# Tuning a nanobody against a bacterial NifU N-terminal domain

An isoleucine at the start of a short helix, right after a cysteine, was the landmark of this site. It offered a binder both a greasy side chain and a backbone hydrogen bond, with acidic residues close by. The target was the NIF system FeS cluster assembly NifU N-terminal domain-containing protein, from bacteria.

Target sequence: MINLKIIKLASSTGNVGLKNKFTHKSSIKNSLCGDFIKTEFVVKNSKIESMRYETESCILCEASASLFSKKVKNCKINDLIKDVLKFKKLKKNMNYQLPNKFKEFSKLVDKKNFNRFNCVILPMEAFLKAFKIN

Starting nanobody (VHH): QVQLVESGGGMVQPGGSLRLSCAASGFDLFDYFMSWVRRAPGKGPEWVSYISGFIGIPIYADSVKGRFTISRDNAKNTLYLQMNSLKPEDTALYYCARGLGPPKWKFKYWGQGTQVTVSS

Nothing was measured at the bench: every structure and outcome here came from a model's predictions. Numbering runs sequentially along each chain rather than following an antibody scheme. Edited residues always belong to the nanobody, and their contact partners to the target.

## 1. Gly53→Val

Gly53, in CDR2, only grazed the target's Ile59. With valine there, the nanobody underperformed the starting design in silico by a wide margin. The model could no longer place it reliably, perhaps because the loop needed glycine's small size or backbone freedom.

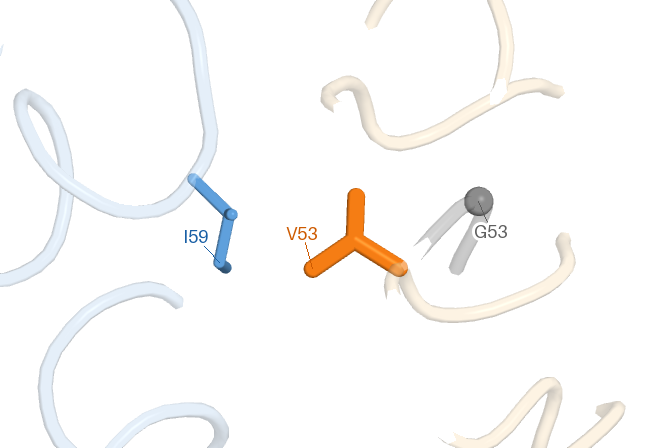
Gly53→Val beside Ile59, with the old side chain gray, the new one orange and the target's residues blue. Here and below, any dashes link polar atoms that lie close in one sampled model; some don't hold up in repeat predictions, and the text doesn't count them.

## 2. Tyr32→Ala/Phe33→Tyr/Gly99→Val

In CDR1, Tyr32 hydrogen-bonded to the target's Asp35 and lay against Ser57 and Cys58, while Phe33 covered Ile7, Ala10 and Ile59. Gly99, in CDR3, brushed Glu56. By the model, this variant was far less likely to bind than the start. No dependable complex emerged. Losing the Tyr32 ring was a plausible cause, though the step could not separate the edits.

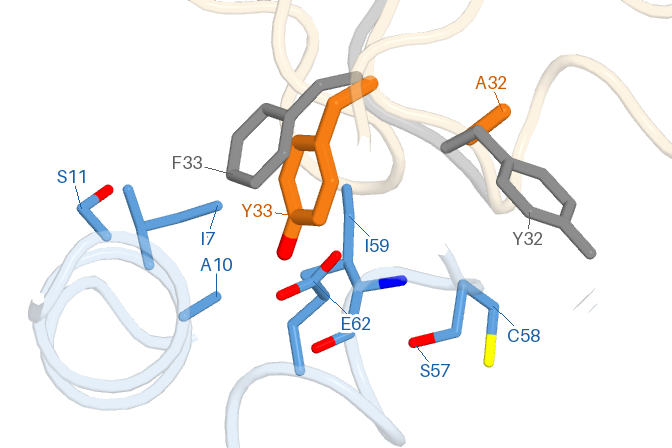
Tyr32→Ala/Phe33→Tyr laid onto the earlier pose, near target Ile7, Ala10, Ser57, Cys58 and Ile59.

## 3. Asp31→Tyr/Phe54→Asp/Gly101→Ala/Lys108→Arg

Asp31 in CDR1 had a salt bridge to the target's Arg116 and a backbone hydrogen bond with Ile59, and Phe54 in CDR2 leaned on Ile2. In CDR3, Gly101 had no regular partner, and Lys108 rested on Phe36 near the like-charged Lys29. The combination outperformed the start in silico and became the best design so far.

Tyr31 kept the backbone bond and touched both Ile2 and Arg116, suggesting that ring packing could stand in for the salt bridge. Asp54 met Met1, Ala101 remained free, and Arg108 lay across Phe36 and Glu56, though near the positive Lys38. Framework Val2 also reached the target's Cys33. No edit could be credited individually.

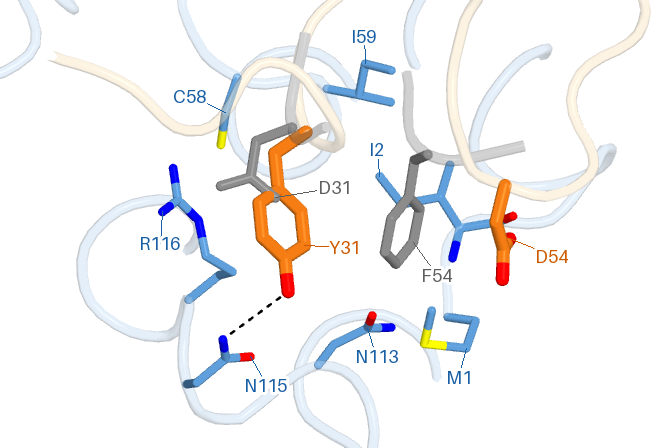
Asp31→Tyr/Phe54→Asp with target Met1, Ile2, Ile59 and Arg116.

## 4. Tyr31→Leu/Gly53→Lys/Gly56→Val

Tyr31 sat against the target's Ile2 and Arg116. In CDR2, Gly53 skimmed Ile2 and Ile59, and Gly56 skimmed Ile7. The model rated the variant less likely to bind than the best design so far.

Leu31 preserved the tyrosine's contacts, Val56 found no lasting partner, and Lys53 bonded to the Ser57 backbone and paired with Glu62. However, the pose shifted, and the nanobody's Phe33 came off Ala10 and Ile59. The new polar contacts may have been bought with existing hydrophobic ones.

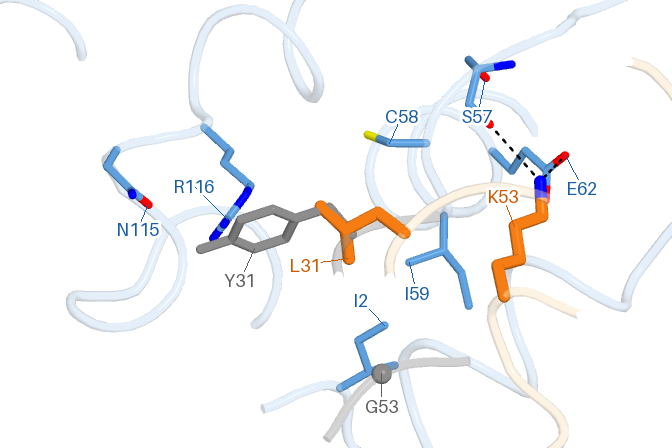
Tyr31→Leu/Gly53→Lys with target Ile2, Ser57, Ile59, Glu62 and Arg116.

## 5. Pro103→Arg

Pro103, in CDR3, rested on the target's Thr13. Arginine performed about level with it in silico and was not kept. It touched the same threonine without finding a salt bridge, so its charge apparently went unused. The nanobody's Val2 and Lys106 lost their contacts with Cys33 and Glu54 at no evident net cost.

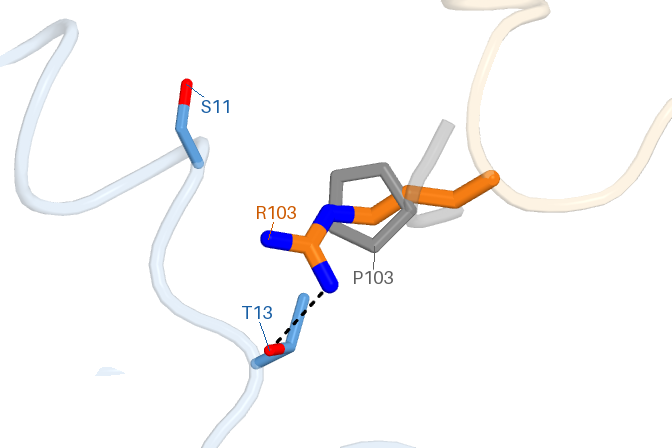
Pro103→Arg near target Ser11 and Thr13.

## 6. Tyr32→His

Tyr32 lay over the target's Ser57 and Cys58 and hydrogen-bonded to Asp35. Histidine made binding less likely, by the model. The smaller ring still covered Ser57 and Cys58 and bonded to the Ser57 backbone, but it lost Asp35. Tyrosine's reach to that carboxylate probably mattered.

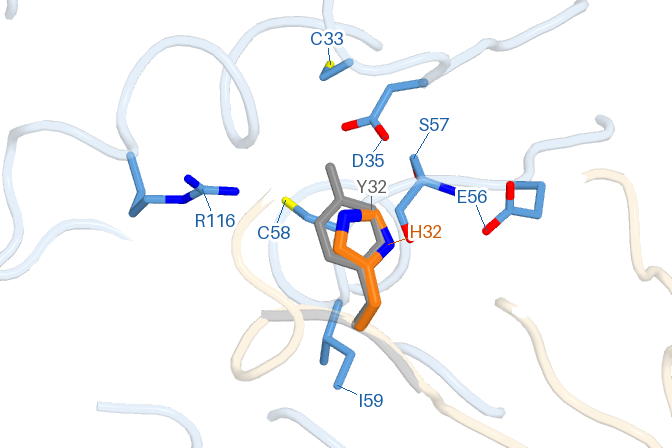
Tyr32→His among target Asp35, Ser57 and Cys58.

## 7. Phe33→Met/Ser52→Val/Lys104→Glu/Arg108→Met

Phe33 covered the target's Ile7, Ala10 and Ile59, with CDR2's Ser52 at the edge of that patch. In CDR3, Lys104 bonded to the Ala10 backbone and paired with Glu62, and Arg108 lay on Phe36 and Glu56. This set underperformed in silico.

Val52 gained packing against Ile59 and Met108 kept the arginine's packing partners, but Met33 made only glancing contact and Glu104 disengaged. Either losing the ring or reversing a charge beside Glu62 could have explained the decline.

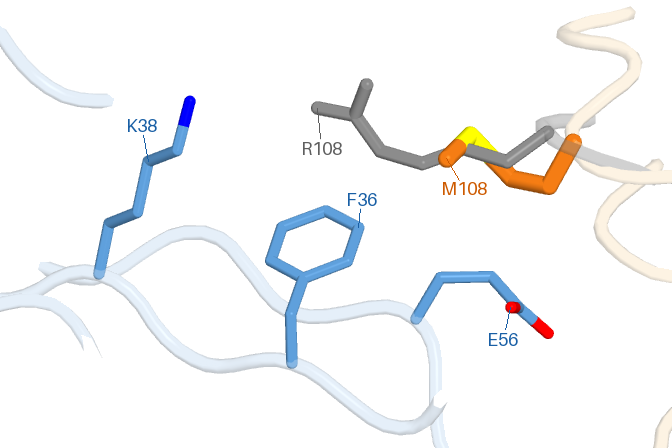
Arg108→Met with target Phe36, Lys38 and Glu56.

## 8. Phe27→Ser/Tyr31→Asn/Ile55→Asn/Pro103→Ser

Phe27 in CDR1 grazed the target's Cys33, Tyr31 touched Ile2 and Arg116, Ile55 in CDR2 met Asn3, and Pro103 met Thr13. The result was much less likely to bind, according to the model, which found no convincing placement. Swapping so much nonpolar surface for small polar groups may have cost both packing and loop support.

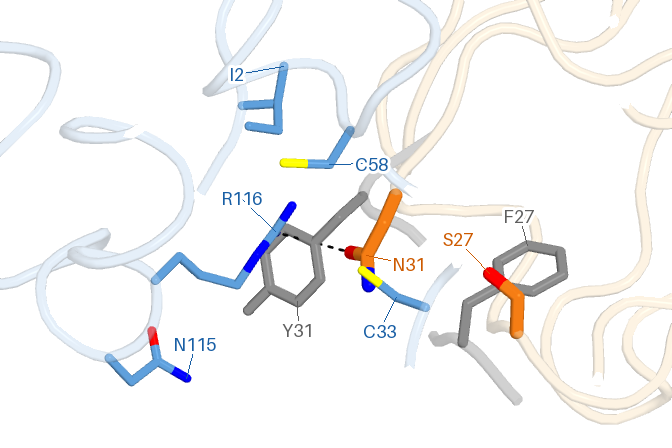
Tyr31→Asn/Phe27→Ser with target Ile2, Cys33 and Arg116.

## 9. Arg98→Tyr

At the base of CDR3, Arg98 formed salt bridges with the target's Asp35 and Glu56 and hydrogen-bonded to the Cys33 backbone. This single edit underperformed severely in silico, leaving no trustworthy pose. A neutral ring presumably could not replace a positive group that donated hydrogen bonds in several directions within an acidic patch.

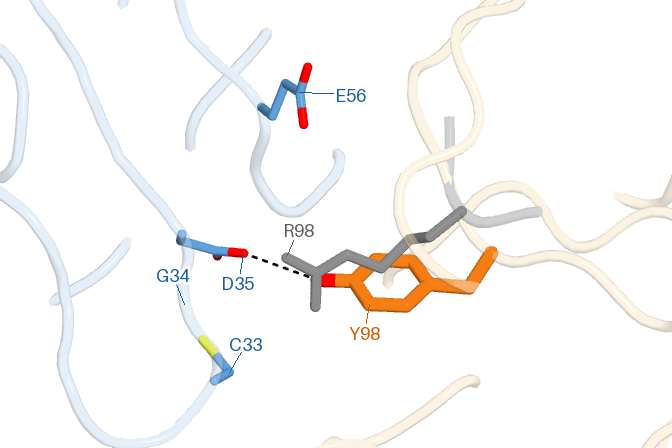
Arg98→Tyr with target Cys33, Gly34, Asp35 and Glu56.

## 10. Leu100→Thr

Leu100, in CDR3, made only passing contact with the target's Ser11. Threonine made the nanobody more likely to bind, by the model, and was carried forward.

Thr100 settled against Glu56, and its neighbours engaged too. Ala101 touched Ala10 and bonded through its backbone to Glu62, while the Pro102 backbone bonded to Ser11, although Phe33 gave up Ala10. The smaller, polar side chain seemed to let the loop seat more closely.

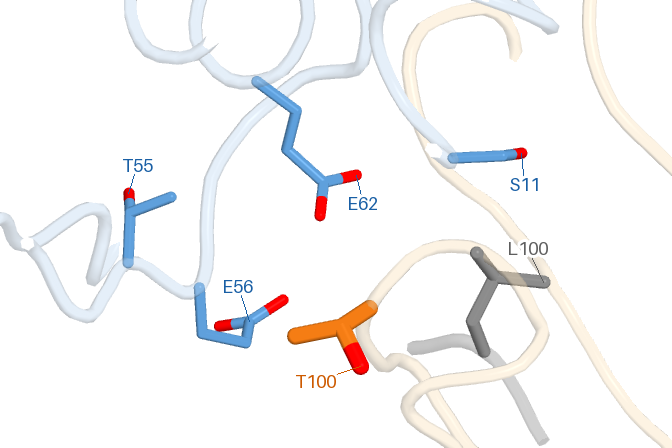
Leu100→Thr near target Ser11, Thr55, Glu56 and Glu62.

## 11. Leu29→Phe/Pro102→Ala/Lys106→Arg

Leu29 in CDR1 had no consistent target contact. In CDR3, Pro102 held its backbone bond to Ser11, and Lys106 paired with Glu54. In silico, the variant underperformed the step 10 design.

Phe29 and Arg106 had no stable partners, and Ala102 merely brushed Thr13. The nanobody's Asp28 gained a salt bridge to Arg116, but Thr100 and Ala101 lost their packing against Glu56 and Ala10. CDR3 appeared to loosen, though the edit responsible was unclear.

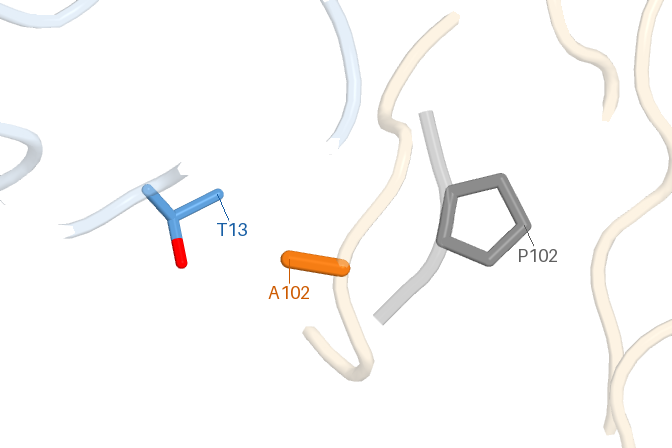
Pro102→Ala beside target Thr13.

## 12. Phe27→Ile/Asp54→Trp/Thr100→His

Phe27 lightly touched the target's Cys33, Asp54 lay against Met1, and Thr100 against Glu56. The model judged this combination less likely to bind.

Trp54 spread over Asn3, Ile6, Ile7, Ile59, Leu60 and Asn113, Ile27 pressed on Cys33, and His100 hydrogen-bonded to Glu62. Those gains did not explain the outcome. Losses in CDR1 may have outweighed them, since Tyr31 left Ile2 and Asn115, and Phe33 traded Ile7 for Ala10.

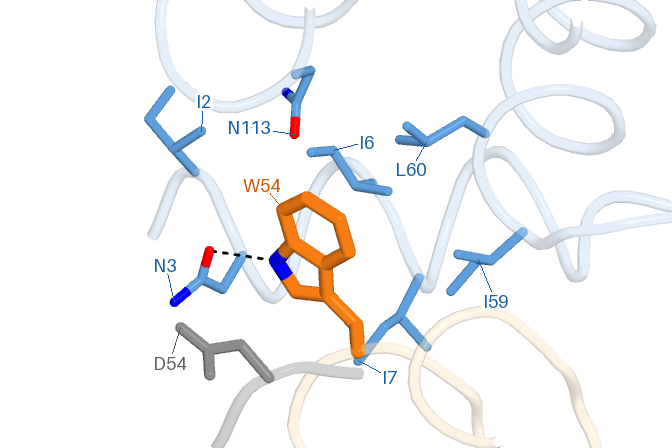
Asp54→Trp among target Asn3, Ile6, Ile7, Ile59, Leu60 and Asn113.

## 13. Tyr32→His/Gly99→Val/Thr100→Arg

Tyr32 was hydrogen-bonded to the target's Asp35, while Gly99 skimmed Glu56 and Thr100 rested on it. Together, the edits underperformed heavily in silico.

His32 again missed Asp35, Val99 and Arg100 made only faint contacts, and Pro102 lost its bond to Ser11. Histidine alone had hurt less in step 6, on an earlier background, so extra bulk in CDR3 probably added to the damage.

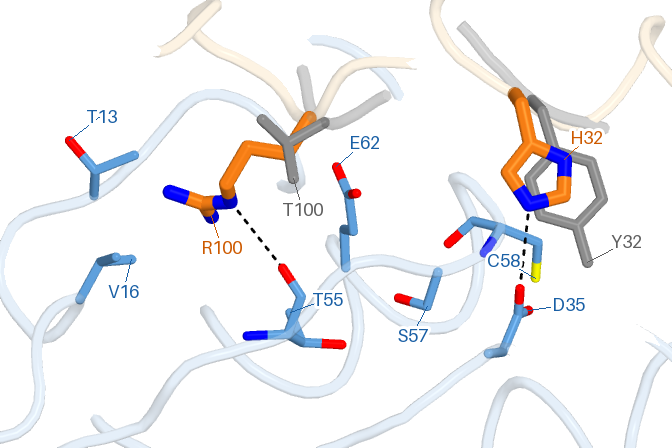
Tyr32→His/Thr100→Arg with target Val16, Asp35, Thr55, Ser57, Cys58 and Glu62.

## 14. Ala101→Leu

Ala101 nestled against the target's Ala10 and Ser11, with its backbone bonded to Glu62. Binding became less likely with leucine, by the model. Leu101 held none of those contacts, and the nanobody's Pro102 and Lys104 lost Ser11 and Thr13, respectively. The space apparently suited a methyl group better than a longer, branched chain.

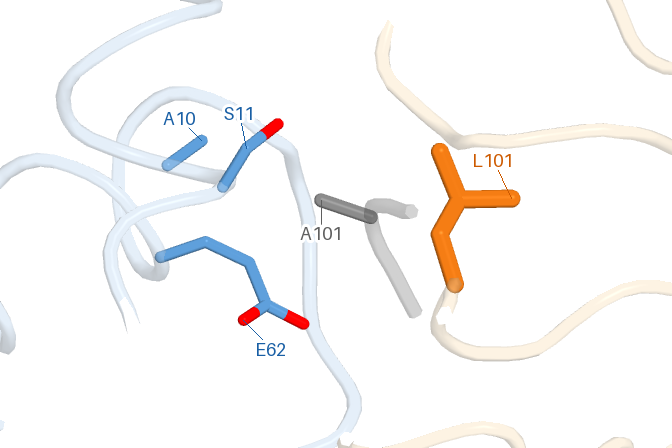
Ala101→Leu near target Ala10, Ser11 and Glu62.

## 15. Pro102→Ser

Pro102 contacted the target through its backbone bond to Ser11. The serine version underperformed the best design so far in silico. That bond disappeared, Ser102 only grazed Thr13, and the nanobody's Pro103 and Lys104 slipped off the same threonine. Proline's rigidity may have supported this particular arrangement of the loop.

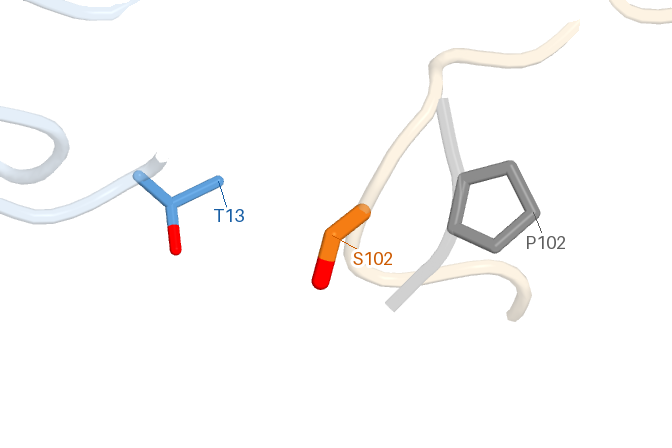
Pro102→Ser beside target Thr13.

## 16. Pro102→Ala/Pro103→Arg/Lys106→Arg

Pro102 bonded to the target's Ser11, Pro103 sat on Thr13, and Lys106 paired with Glu54. This variant outperformed the step 10 design in silico and took over as the best design so far.

The Ala102 backbone now bonded to Glu62, and Arg103 claimed the Glu54 salt bridge, which Arg106 no longer made. Each edit had appeared before without a gain, in step 5 or 11. Replacing both prolines may have let the loop rearrange so that Arg103 could reach the acid. That remained an inference, because step 11 also carried Leu29→Phe and step 5 preceded Leu100→Thr.

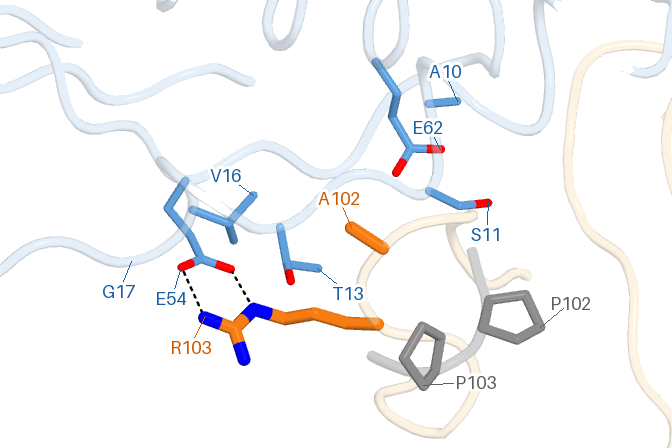
Pro102→Ala/Pro103→Arg, with the old binder laid onto the new pose, near target Ser11, Thr13, Glu54 and Glu62.

## 17. Gly53→Phe

Gly53 still only skimmed the target's Ile2 and Ile59. By the model, phenylalanine left the design less likely to bind. The ring touched Ile2, Ile7 and Ile59, a good chemical match, but the nanobody's Ile55 lost Leu4. Accommodating a side chain here may have distorted CDR2.

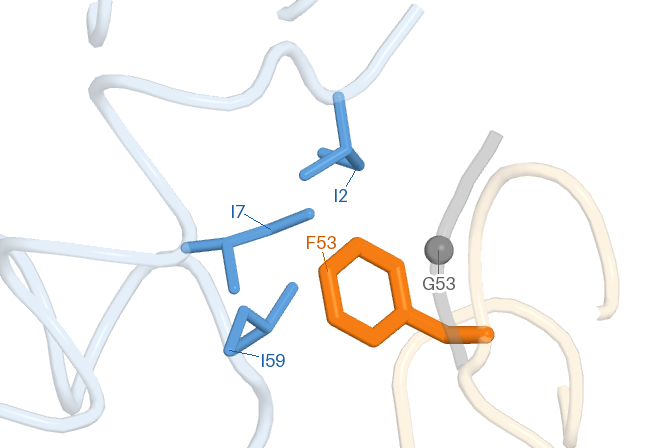
Gly53→Phe among target Ile2, Ile7 and Ile59.

## 18. Tyr31→Glu/Gly53→Tyr/Thr100→Lys/Tyr109→Thr

Tyr31 lay against the target's Ile2, Leu60 and Arg116 and hydrogen-bonded to Ile59 and Asn115. Gly53 brushed Ile2 and Ile59, Thr100 touched Glu56 and Glu62, and CDR3's Tyr109 covered Gly34. The variant underperformed drastically in silico, and no reliable complex was predicted. Earlier steps made bulk at nanobody positions 53 and 100 suspect, but the lost tyrosines could also have contributed.

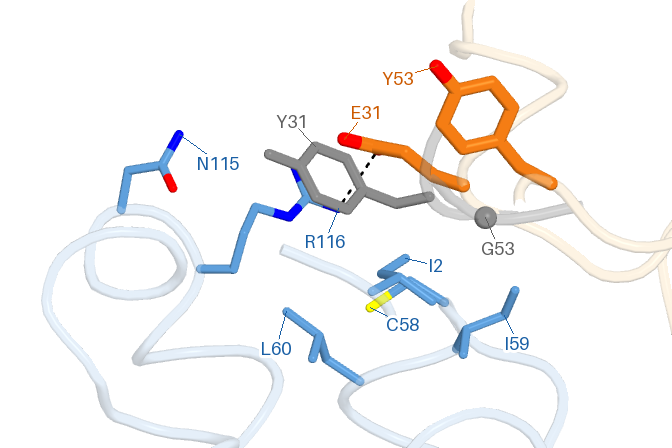
Tyr31→Glu/Gly53→Tyr with target Ile2, Ile59, Leu60, Asn115 and Arg116.

## What the predictions favored

The overall best design came from step 16 and also carried the edits from steps 3 and 10. By the model, it was far more likely to bind than the start, and its interface was predicted with confidence.

Final nanobody: QVQLVESGGGMVQPGGSLRLSCAASGFDLFYYFMSWVRRAPGKGPEWVSYISGDIGIPIYADSVKGRFTISRDNAKNTLYLQMNSLKPEDTALYYCARGTAARKWRFRYWGQGTQVTVSS

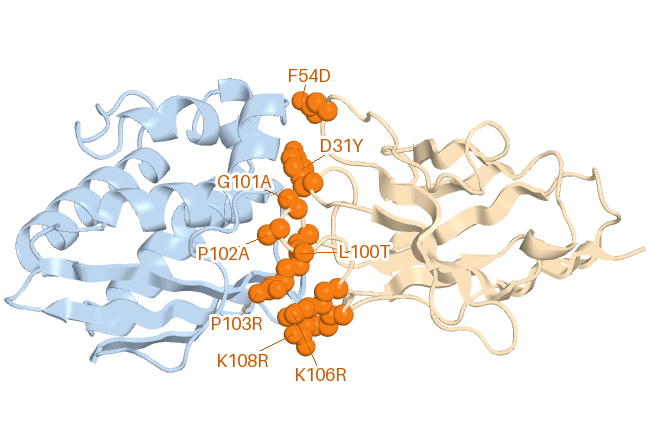
The final complex, with the target pale blue, the binder pale orange and side chains that differ from the start as orange spheres.

The best-supported anchors were the nanobody's Arg98 and Tyr32, which offered the target's Asp35 a positive charge and a long, hydrogen-bonding ring. Around the target's Ile59, the predictions favored a design with aromatics at binder positions 31 and 33 and a backbone bond from position 31, although neither side chain was tested alone.

In CDR3, they favored compact Thr100 and Ala101, which apparently brought the loop's backbone within reach of the target's Glu62. Arg103 and Arg108 paired with the target's Glu54 and Glu56, while Tyr109 covered Gly34. Arg103 was part of a gain only alongside Ala102 and Arg106, so those are best treated as a set.

The predictions argued against replacing either anchor, enlarging binder positions 100 and 101, or giving up Gly53, since every variant containing such an edit underperformed. Extra contacts from bulky CDR2 residues brought no predicted gain. The favored binder had small residues where its loops ran close to the target and positive charges where they could reach an acidic partner.